Client: How does a binder grip a helical surface where a few oily side chains lie among many charged ones? My target is a MazG-like nucleotide pyrophosphohydrolase family protein from the Rhizobium/Agrobacterium group.

Its sequence is: MSTTTNFIAELVRAANKIDRLTTVEKYRLLERAAYTIRDMEAQLGNAIDQKAHRIAGELLTLTEMVMDGGYNVLVAQGMLEGADAIRRLRILADKKLN

The starting minibinder, 84 residues long, is: SIKSLIKVLAFAAAKLGRDLIDKLIKELKKAVEKKGGTPKEIKLFEKIVKMIEEIYEERQKIDDEDEIEELAEKKAEEVIKELD

Backbone model:
């Protein structure tokens, strides 16, 4: 319960301070967000949220771009979209249990 | 890949406000200049900026978020077609 909620909050905080993050920090957060979404999709069904599926792919594309530097607007937006996708998938997971 | 980047940029243009779009374009320009921008890269940058501006301008007439995303996807595919 708290691990996913903590990570969502971490992504939002990171986006709000994007200019203070190192390249490695950005890379790790983007990659972790993408694979968190993919793990949740594997548990729920890959077609359950098509927008979340697209966001996971975009986050992986952003890991390539962050290595070049200078894309902070795009990376921050990606972190926020990733946080929102994870939150939506968590809500769906909770509904499935109930 | 360049196709994936174009798609990401199009969806960003569908969601970002004017101030952030301006900053994004400046970041793209700096990235092209830092790499020494060949004529081909500069031409691609100009197409991407035009795409971003068209998405921003045209989305102002659309209320439905799904329709805005369809606009962004269509514009991205048009740029991707011209890569060859």
């Amino acid at each position: 319960m708290s691990t996913t909620t903590n990570f969502i909050a971490e992504l939002v905080r990171a986006a709000n301070k994007i200019d203070r993050l190192t390249t490695v920090e950005k890379y790790r957060l983007l990659e972790r967000a993408a694979y968190t979404i993919r793990d949740m999709e594997a548990q729920l069904g890959n077609a359950i949220d098509q927008k979340a599926h697209r966001i996971a792919g975009e986050l992986l594309t952003l890991t390539e771009m962050v290595m070049d530097g200078g894309y902070n607007v795009l990376v921050a937006q990606g972190m926020l979209e990733g946080a929102d996708a994870i939150r939506r998938l968590r809500i769906l997971a909770d509904k499935k249990l109930n | 890949s360049i196709k994936s980047l174009i798609k990401v940029l199009a969806f960003a243009a569908a969601k970002l406000g004017r101030d952030l779009i301006d900053k994004l374009i400046k970041e793209l320009k700096k990235a092209v200049e830092k790499k020494g921008g060949t004529p081909k890269e500069i031409k691609l940058f100009e197409k991407i900026v035009k795409m971003i501006e068209e998405i921003y301008e045209e989305r102002q007439k659309i209320d439905d978020e799904d329709e805005i995303e369809e606009l962004a996807e269509k514009k991205a595919e048009e740029v991707i077609k011209e890569l060859d």

Consultant: It has to cover nonpolar surface without stranding charges away from water or a partner. Every structure and binding outcome here is computed, not measured. Each round alters the binder's current lead, meaning the best design so far.

Client: What is the expected binding outcome of valine in place of Leu5, with aspartate in place of Glu69?

Consultant: Probably improved binding, so both carry forward. In the binder's first helix, valine touches target Met65 as leucine does. In its fourth, Glu69 forms salt bridges with target Lys51 and Arg54, while the shorter aspartate keeps only the latter in this model. Binder Phe11 also gains contact with target Glu58. Neither replacement can be credited alone.

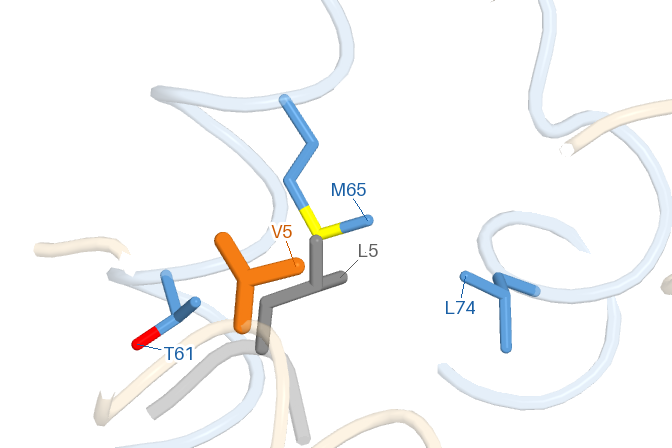
Valine in place of Leu5, with the old side chain gray, the new one orange, and target Thr61, Met65 and Leu74 blue. The close-ups each come from a single predicted structure, whose polar contacts are dashed; the text goes by what most predictions agree on, which may be fewer bonds.

Client: Is proline in place of Ala31 harmful or helpful?

Consultant: Neither, by prediction, and the current lead stays. Ala31, in the second helix, only grazes target Tyr71. Proline makes no lasting contact, but binder Leu28 settles against that ring, perhaps compensating.

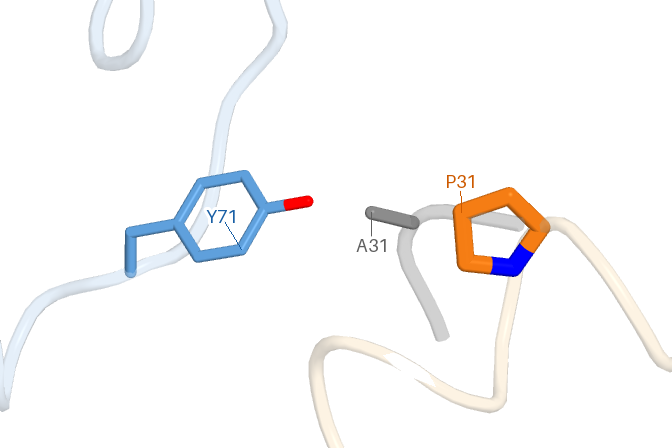
Proline in place of Ala31, shown with target Tyr71.

Client: Explain briefly how methionine in place of Ser4 changes binding.

Consultant: It leaves predicted binding as is, so serine stays. Both rest against target Thr61, and the longer side chain finds no additional partner.

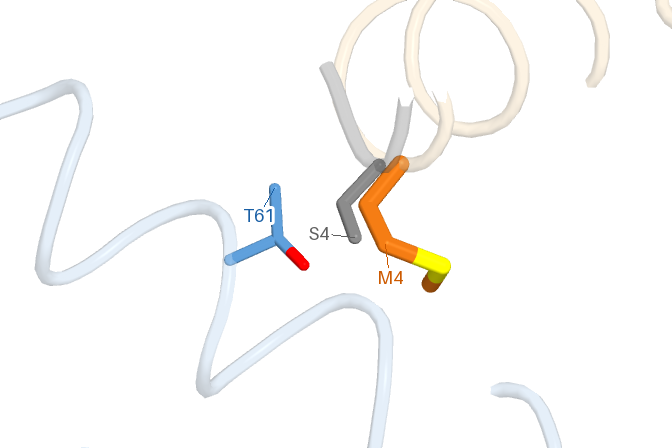
Methionine in place of Ser4, shown with target Thr61.

Client: What should I expect from asparagine in place of Ser4, with glutamine in place of Leu28?

Consultant: Diminished binding is predicted, and both are dropped. Position 4 still meets target Thr61 and position 28 still brushes target Tyr71, so the contacts don't explain the decline.

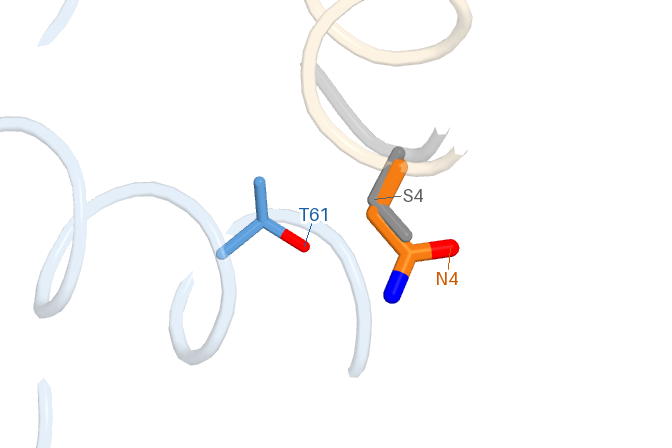
Asparagine in place of Ser4, shown with target Thr61.

Client: Is alanine in place of Ser4 harmful or helpful?

Consultant: Helpful, the prediction suggests, and it joins the current lead. Alanine lies against target Thr61 just as serine does. With no new contact to point to, one possible reason is that it combines small size with a strong preference for helices.

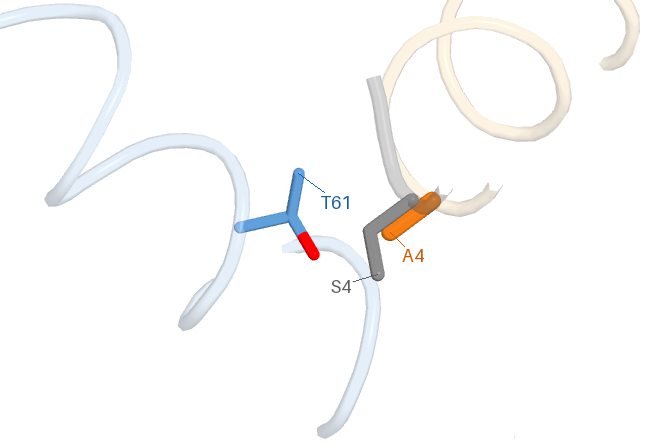
Alanine in place of Ser4, shown with target Thr61.

Client: How does binding change with tyrosine in place of Val5 and isoleucine in place of Leu9?

Consultant: The pair boosts predicted binding, and both are kept. Tyrosine retains valine's contact with target Met65, reaches target Thr61 and hydrogen-bonds to target Asp68. A ring tipped with a hydroxyl plausibly suits this boundary between oily and acidic surface. Isoleucine, like leucine, sits against target Leu74.

Elsewhere, binder Ala12 gains contact with target Gln77, and binder Lys15 leaves both the like-charged target Arg54 and target Glu81. This round cannot separate the two replacements' contributions.

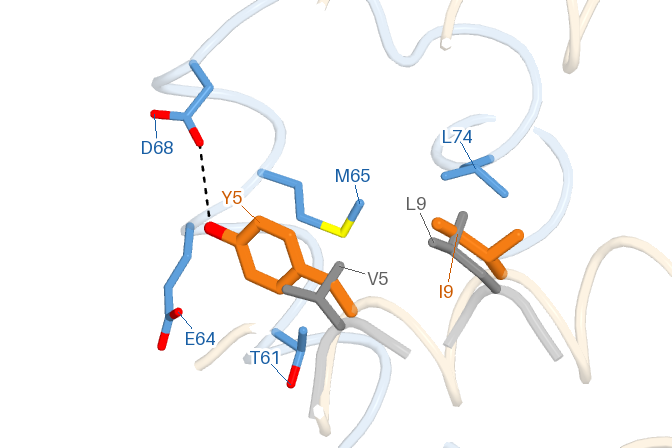
Tyrosine in place of Val5 and isoleucine in place of Leu9, shown with target Thr61, Glu64, Met65, Asp68 and Leu74.

Client: What is the expected outcome of arginine in place of Val8?

Consultant: Greatly diminished binding, as modelled, so valine stays. Val8 nestles against target Glu58, Thr61 and Leu62. Arginine instead forms a salt bridge with target Asp68, and the binder sits differently. Presumably a long, charged side chain cannot fit valine's spot.

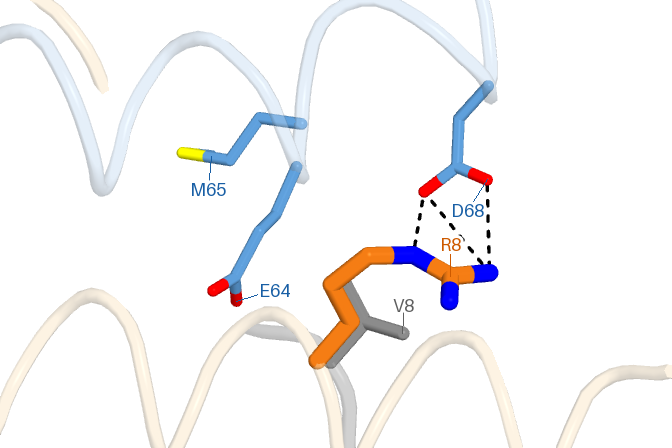
Arginine in place of Val8, with the old binder laid onto the new pose, beside target Glu64, Met65 and Asp68.

Client: Does lysine in place of Ala31 harm or help?

Consultant: Neither, going by the prediction, so it is not adopted. Lysine keeps alanine's contact with target Tyr71 and adds hydrogen bonds to the backbone of target Asp68 and Gly69, while binder Glu27 loses contact with target Asn72. The new bonds may do little more than replace bonds to water.

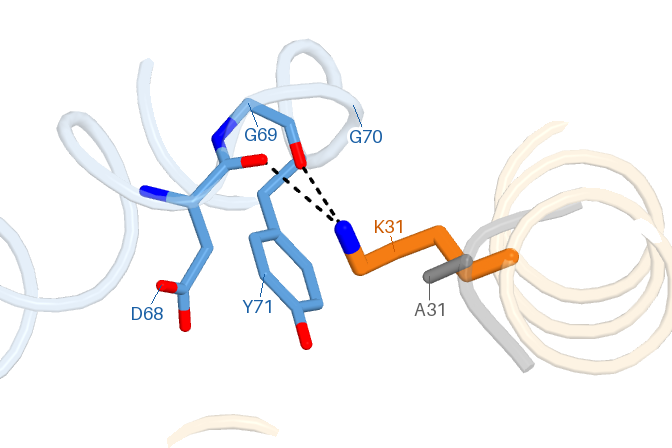
Lysine in place of Ala31, shown with target Asp68, Gly69, Gly70 and Tyr71.

Client: Explain how glutamine in place of Leu16, with phenylalanine in place of Leu20, changes binding.

Consultant: Computed binding stays about level, and the current lead stands. Leu16, in a binder loop, covers target Val73 and Gln77, whereas glutamine only hydrogen-bonds to the latter. On the second helix, Leu20 hardly reaches target Val73, but phenylalanine covers both residues, possibly taking over the loop's job.

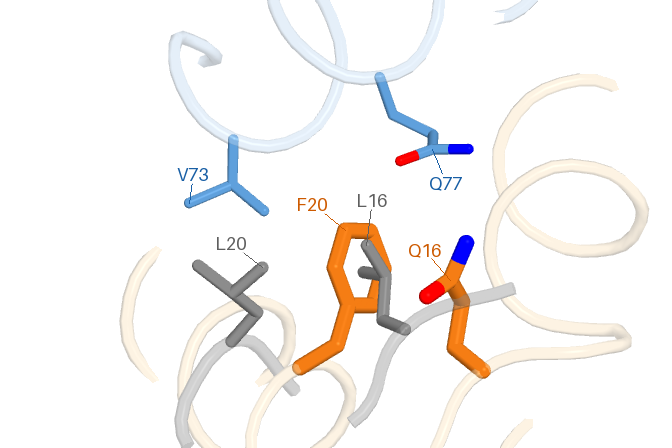
Glutamine in place of Leu16 and phenylalanine in place of Leu20, shown with target Val73 and Gln77.

Client: What outcome is expected for serine in place of Leu16?

Consultant: Weaker predicted binding, so leucine remains. Serine gives up target Val73 and only skims target Gln77, probably being too small and polar to cover them. Binder Asp69 also loses a salt bridge that it makes with target Lys51 in the current lead.

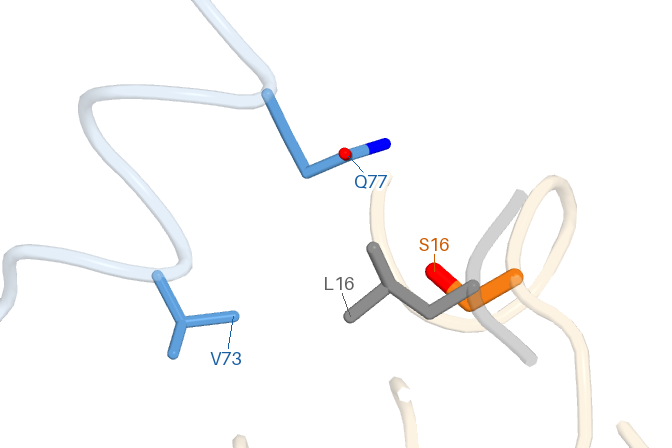
Serine in place of Leu16, shown with target Val73 and Gln77.

Client: Is tryptophan in place of Tyr5 harmful or helpful?

Consultant: Apparently neither, in the model, and tyrosine stays. Tryptophan keeps target Met65 but trades target Thr61 and Asp68 for contact with target Tyr71 and a hydrogen bond to target Glu64. Binder Lys35 now pairs with target Asp68. The two aromatic arrangements seem to offer comparable benefits.

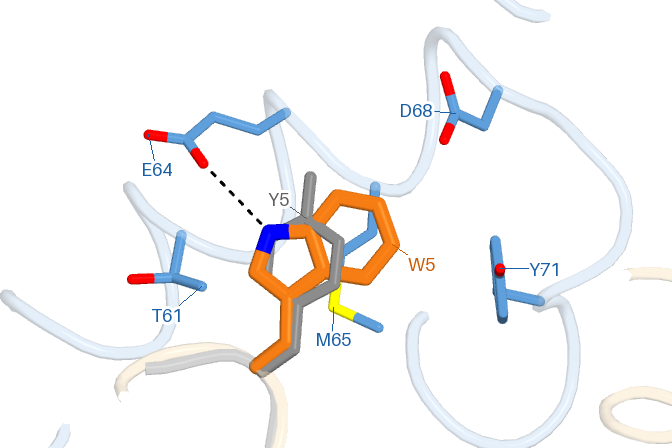
Tryptophan in place of Tyr5, shown with target Thr61, Glu64, Met65, Asp68 and Tyr71.

Client: How do glutamine in place of Glu27 and glutamate in place of Asp69 change binding?

Consultant: They sharply erode predicted binding, and neither is kept. Glu27 lies along the target from Gly70 to Val73, hydrogen-bonding to the backbone of target Asn72 and Val73. In the variant the binder docks differently: glutamine bonds to target Gln77, and position 69 loses its salt bridges with target Lys51 and Arg54.

Since Glu69 makes those bridges in the starting design, I suspect the lost backbone bonds matter more, though this round doesn't isolate them.

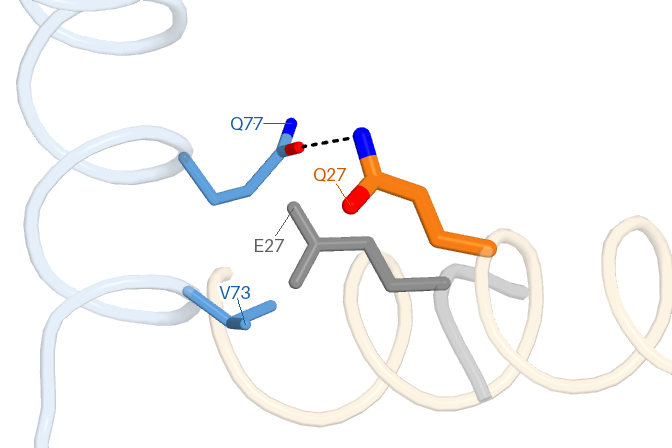
Glutamine in place of Glu27, with the old binder laid onto the new pose, beside target Val73 and Gln77.

Client: What is the expected result of histidine in place of Lys15?

Consultant: Probably unchanged binding, so the current lead holds. Lys15 sits near the like-charged target Lys51. Histidine avoids that pairing but makes only glancing contact with target Gln77 and Glu81, which suggests the repulsion costs little.

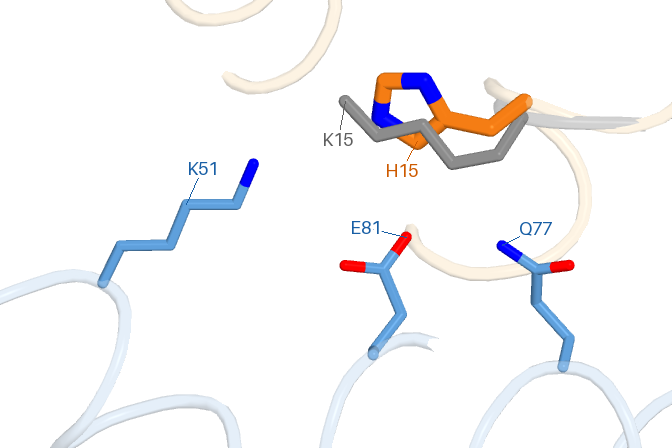
Histidine in place of Lys15, shown with target Lys51, Gln77 and Glu81.

Client: Is histidine in place of Ala4, with arginine in place of Val8, harmful or helpful?

Consultant: Very harmful, by prediction, and both are discarded. The binder takes another orientation. Position 4 exchanges a light touch on target Thr61 for a hydrogen bond to target Asp68, while arginine abandons valine's site for salt bridges with target Glu64 and Asp68. Arginine alone gives a similarly large setback, so histidine need not be responsible.

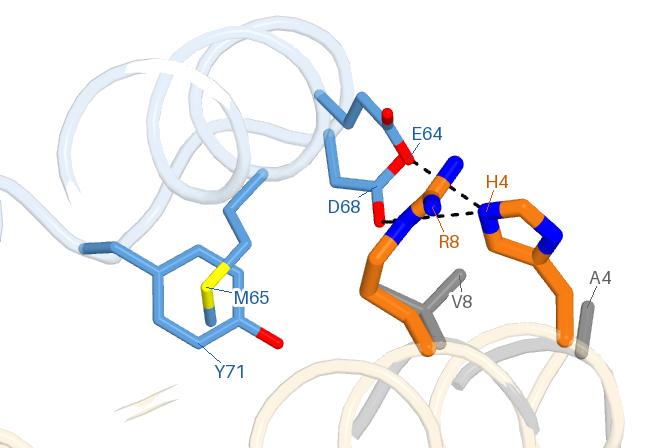
Histidine in place of Ala4 and arginine in place of Val8, with the old binder laid onto the new pose, beside target Glu64, Met65, Asp68 and Tyr71.

Client: How does tyrosine in place of Leu16 change binding?

Consultant: It erodes modelled binding, so leucine stays. Tyrosine still touches target Val73 and Gln77, but binder Ala12, Leu24 and Ala31 lose their respective contacts with target Gln77, Val73 and Tyr71. The bulkier ring may hold the surfaces apart.

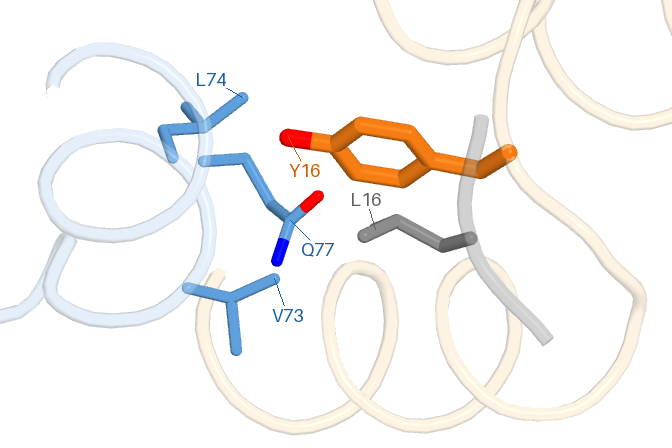
Tyrosine in place of Leu16, shown with target Val73, Leu74 and Gln77.

Client: What should I expect from alanine in place of Val8, with aspartate in place of Glu27?

Consultant: Much weaker binding is predicted, and neither carries forward. The binder shifts, position 8 moves from valine's site to target Tyr71, and aspartate holds none of glutamate's contacts. Binder Tyr5, Ile9 and Ala12 lose contacts too. Both shorter side chains may fail to reach their partners, but their effects cannot be separated.

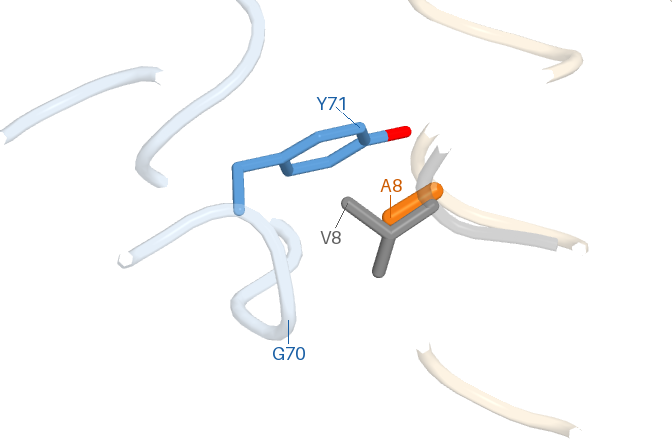
Alanine in place of Val8, with the old binder laid onto the new pose, beside target Gly70 and Tyr71.

Client: Which design ranks best overall?

Consultant: The one from round six, with alanine in place of Ser4, tyrosine in place of Leu5, isoleucine in place of Leu9 and aspartate in place of Glu69. Its predicted binding is far better than the starting design's, and its interface is modelled with confidence.

Its sequence is: SIKAYIKVIAFAAAKLGRDLIDKLIKELKKAVEKKGGTPKEIKLFEKIVKMIEEIYEERQKIDDEDEIDELAEKKAEEVIKELD

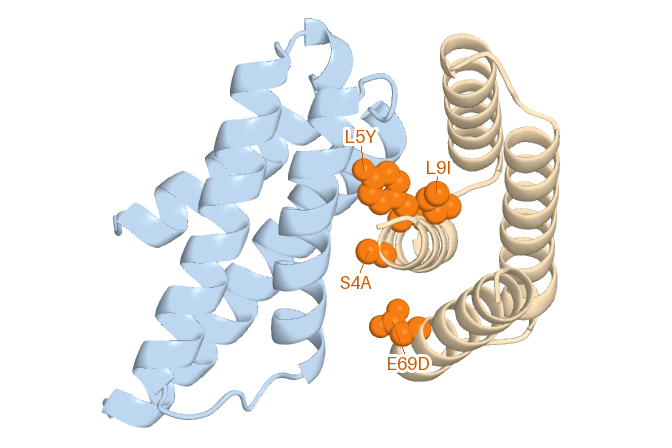
The whole final complex, with the target pale blue, the binder pale orange and side chains that differ from the start as orange spheres.

Client: So what does this target want from a binder?

Consultant: The predictions favor a largely nonpolar face on the first helix: alanine at 4, tyrosine or tryptophan at 5 over target Met65, valine at 8 against target Glu58, Thr61 and Leu62, and an aliphatic residue at 9 on target Leu74. They favor leucine at 16 covering target Val73 and Gln77, glutamate at 27 reaching the backbone of target Asn72 and Val73, and acidic residues at 65 and 69 facing the basic patch of target Lys51 and Arg54. Binder positions 15 and 31 appear more tolerant.

They disfavor arginine at 8, serine or tyrosine at 16, and the paired replacements that disturb Glu27 or put amides at both 4 and 28. New salt bridges or hydrogen bonds appear to be a poor trade when the binder has to leave its close-fitting position to make them.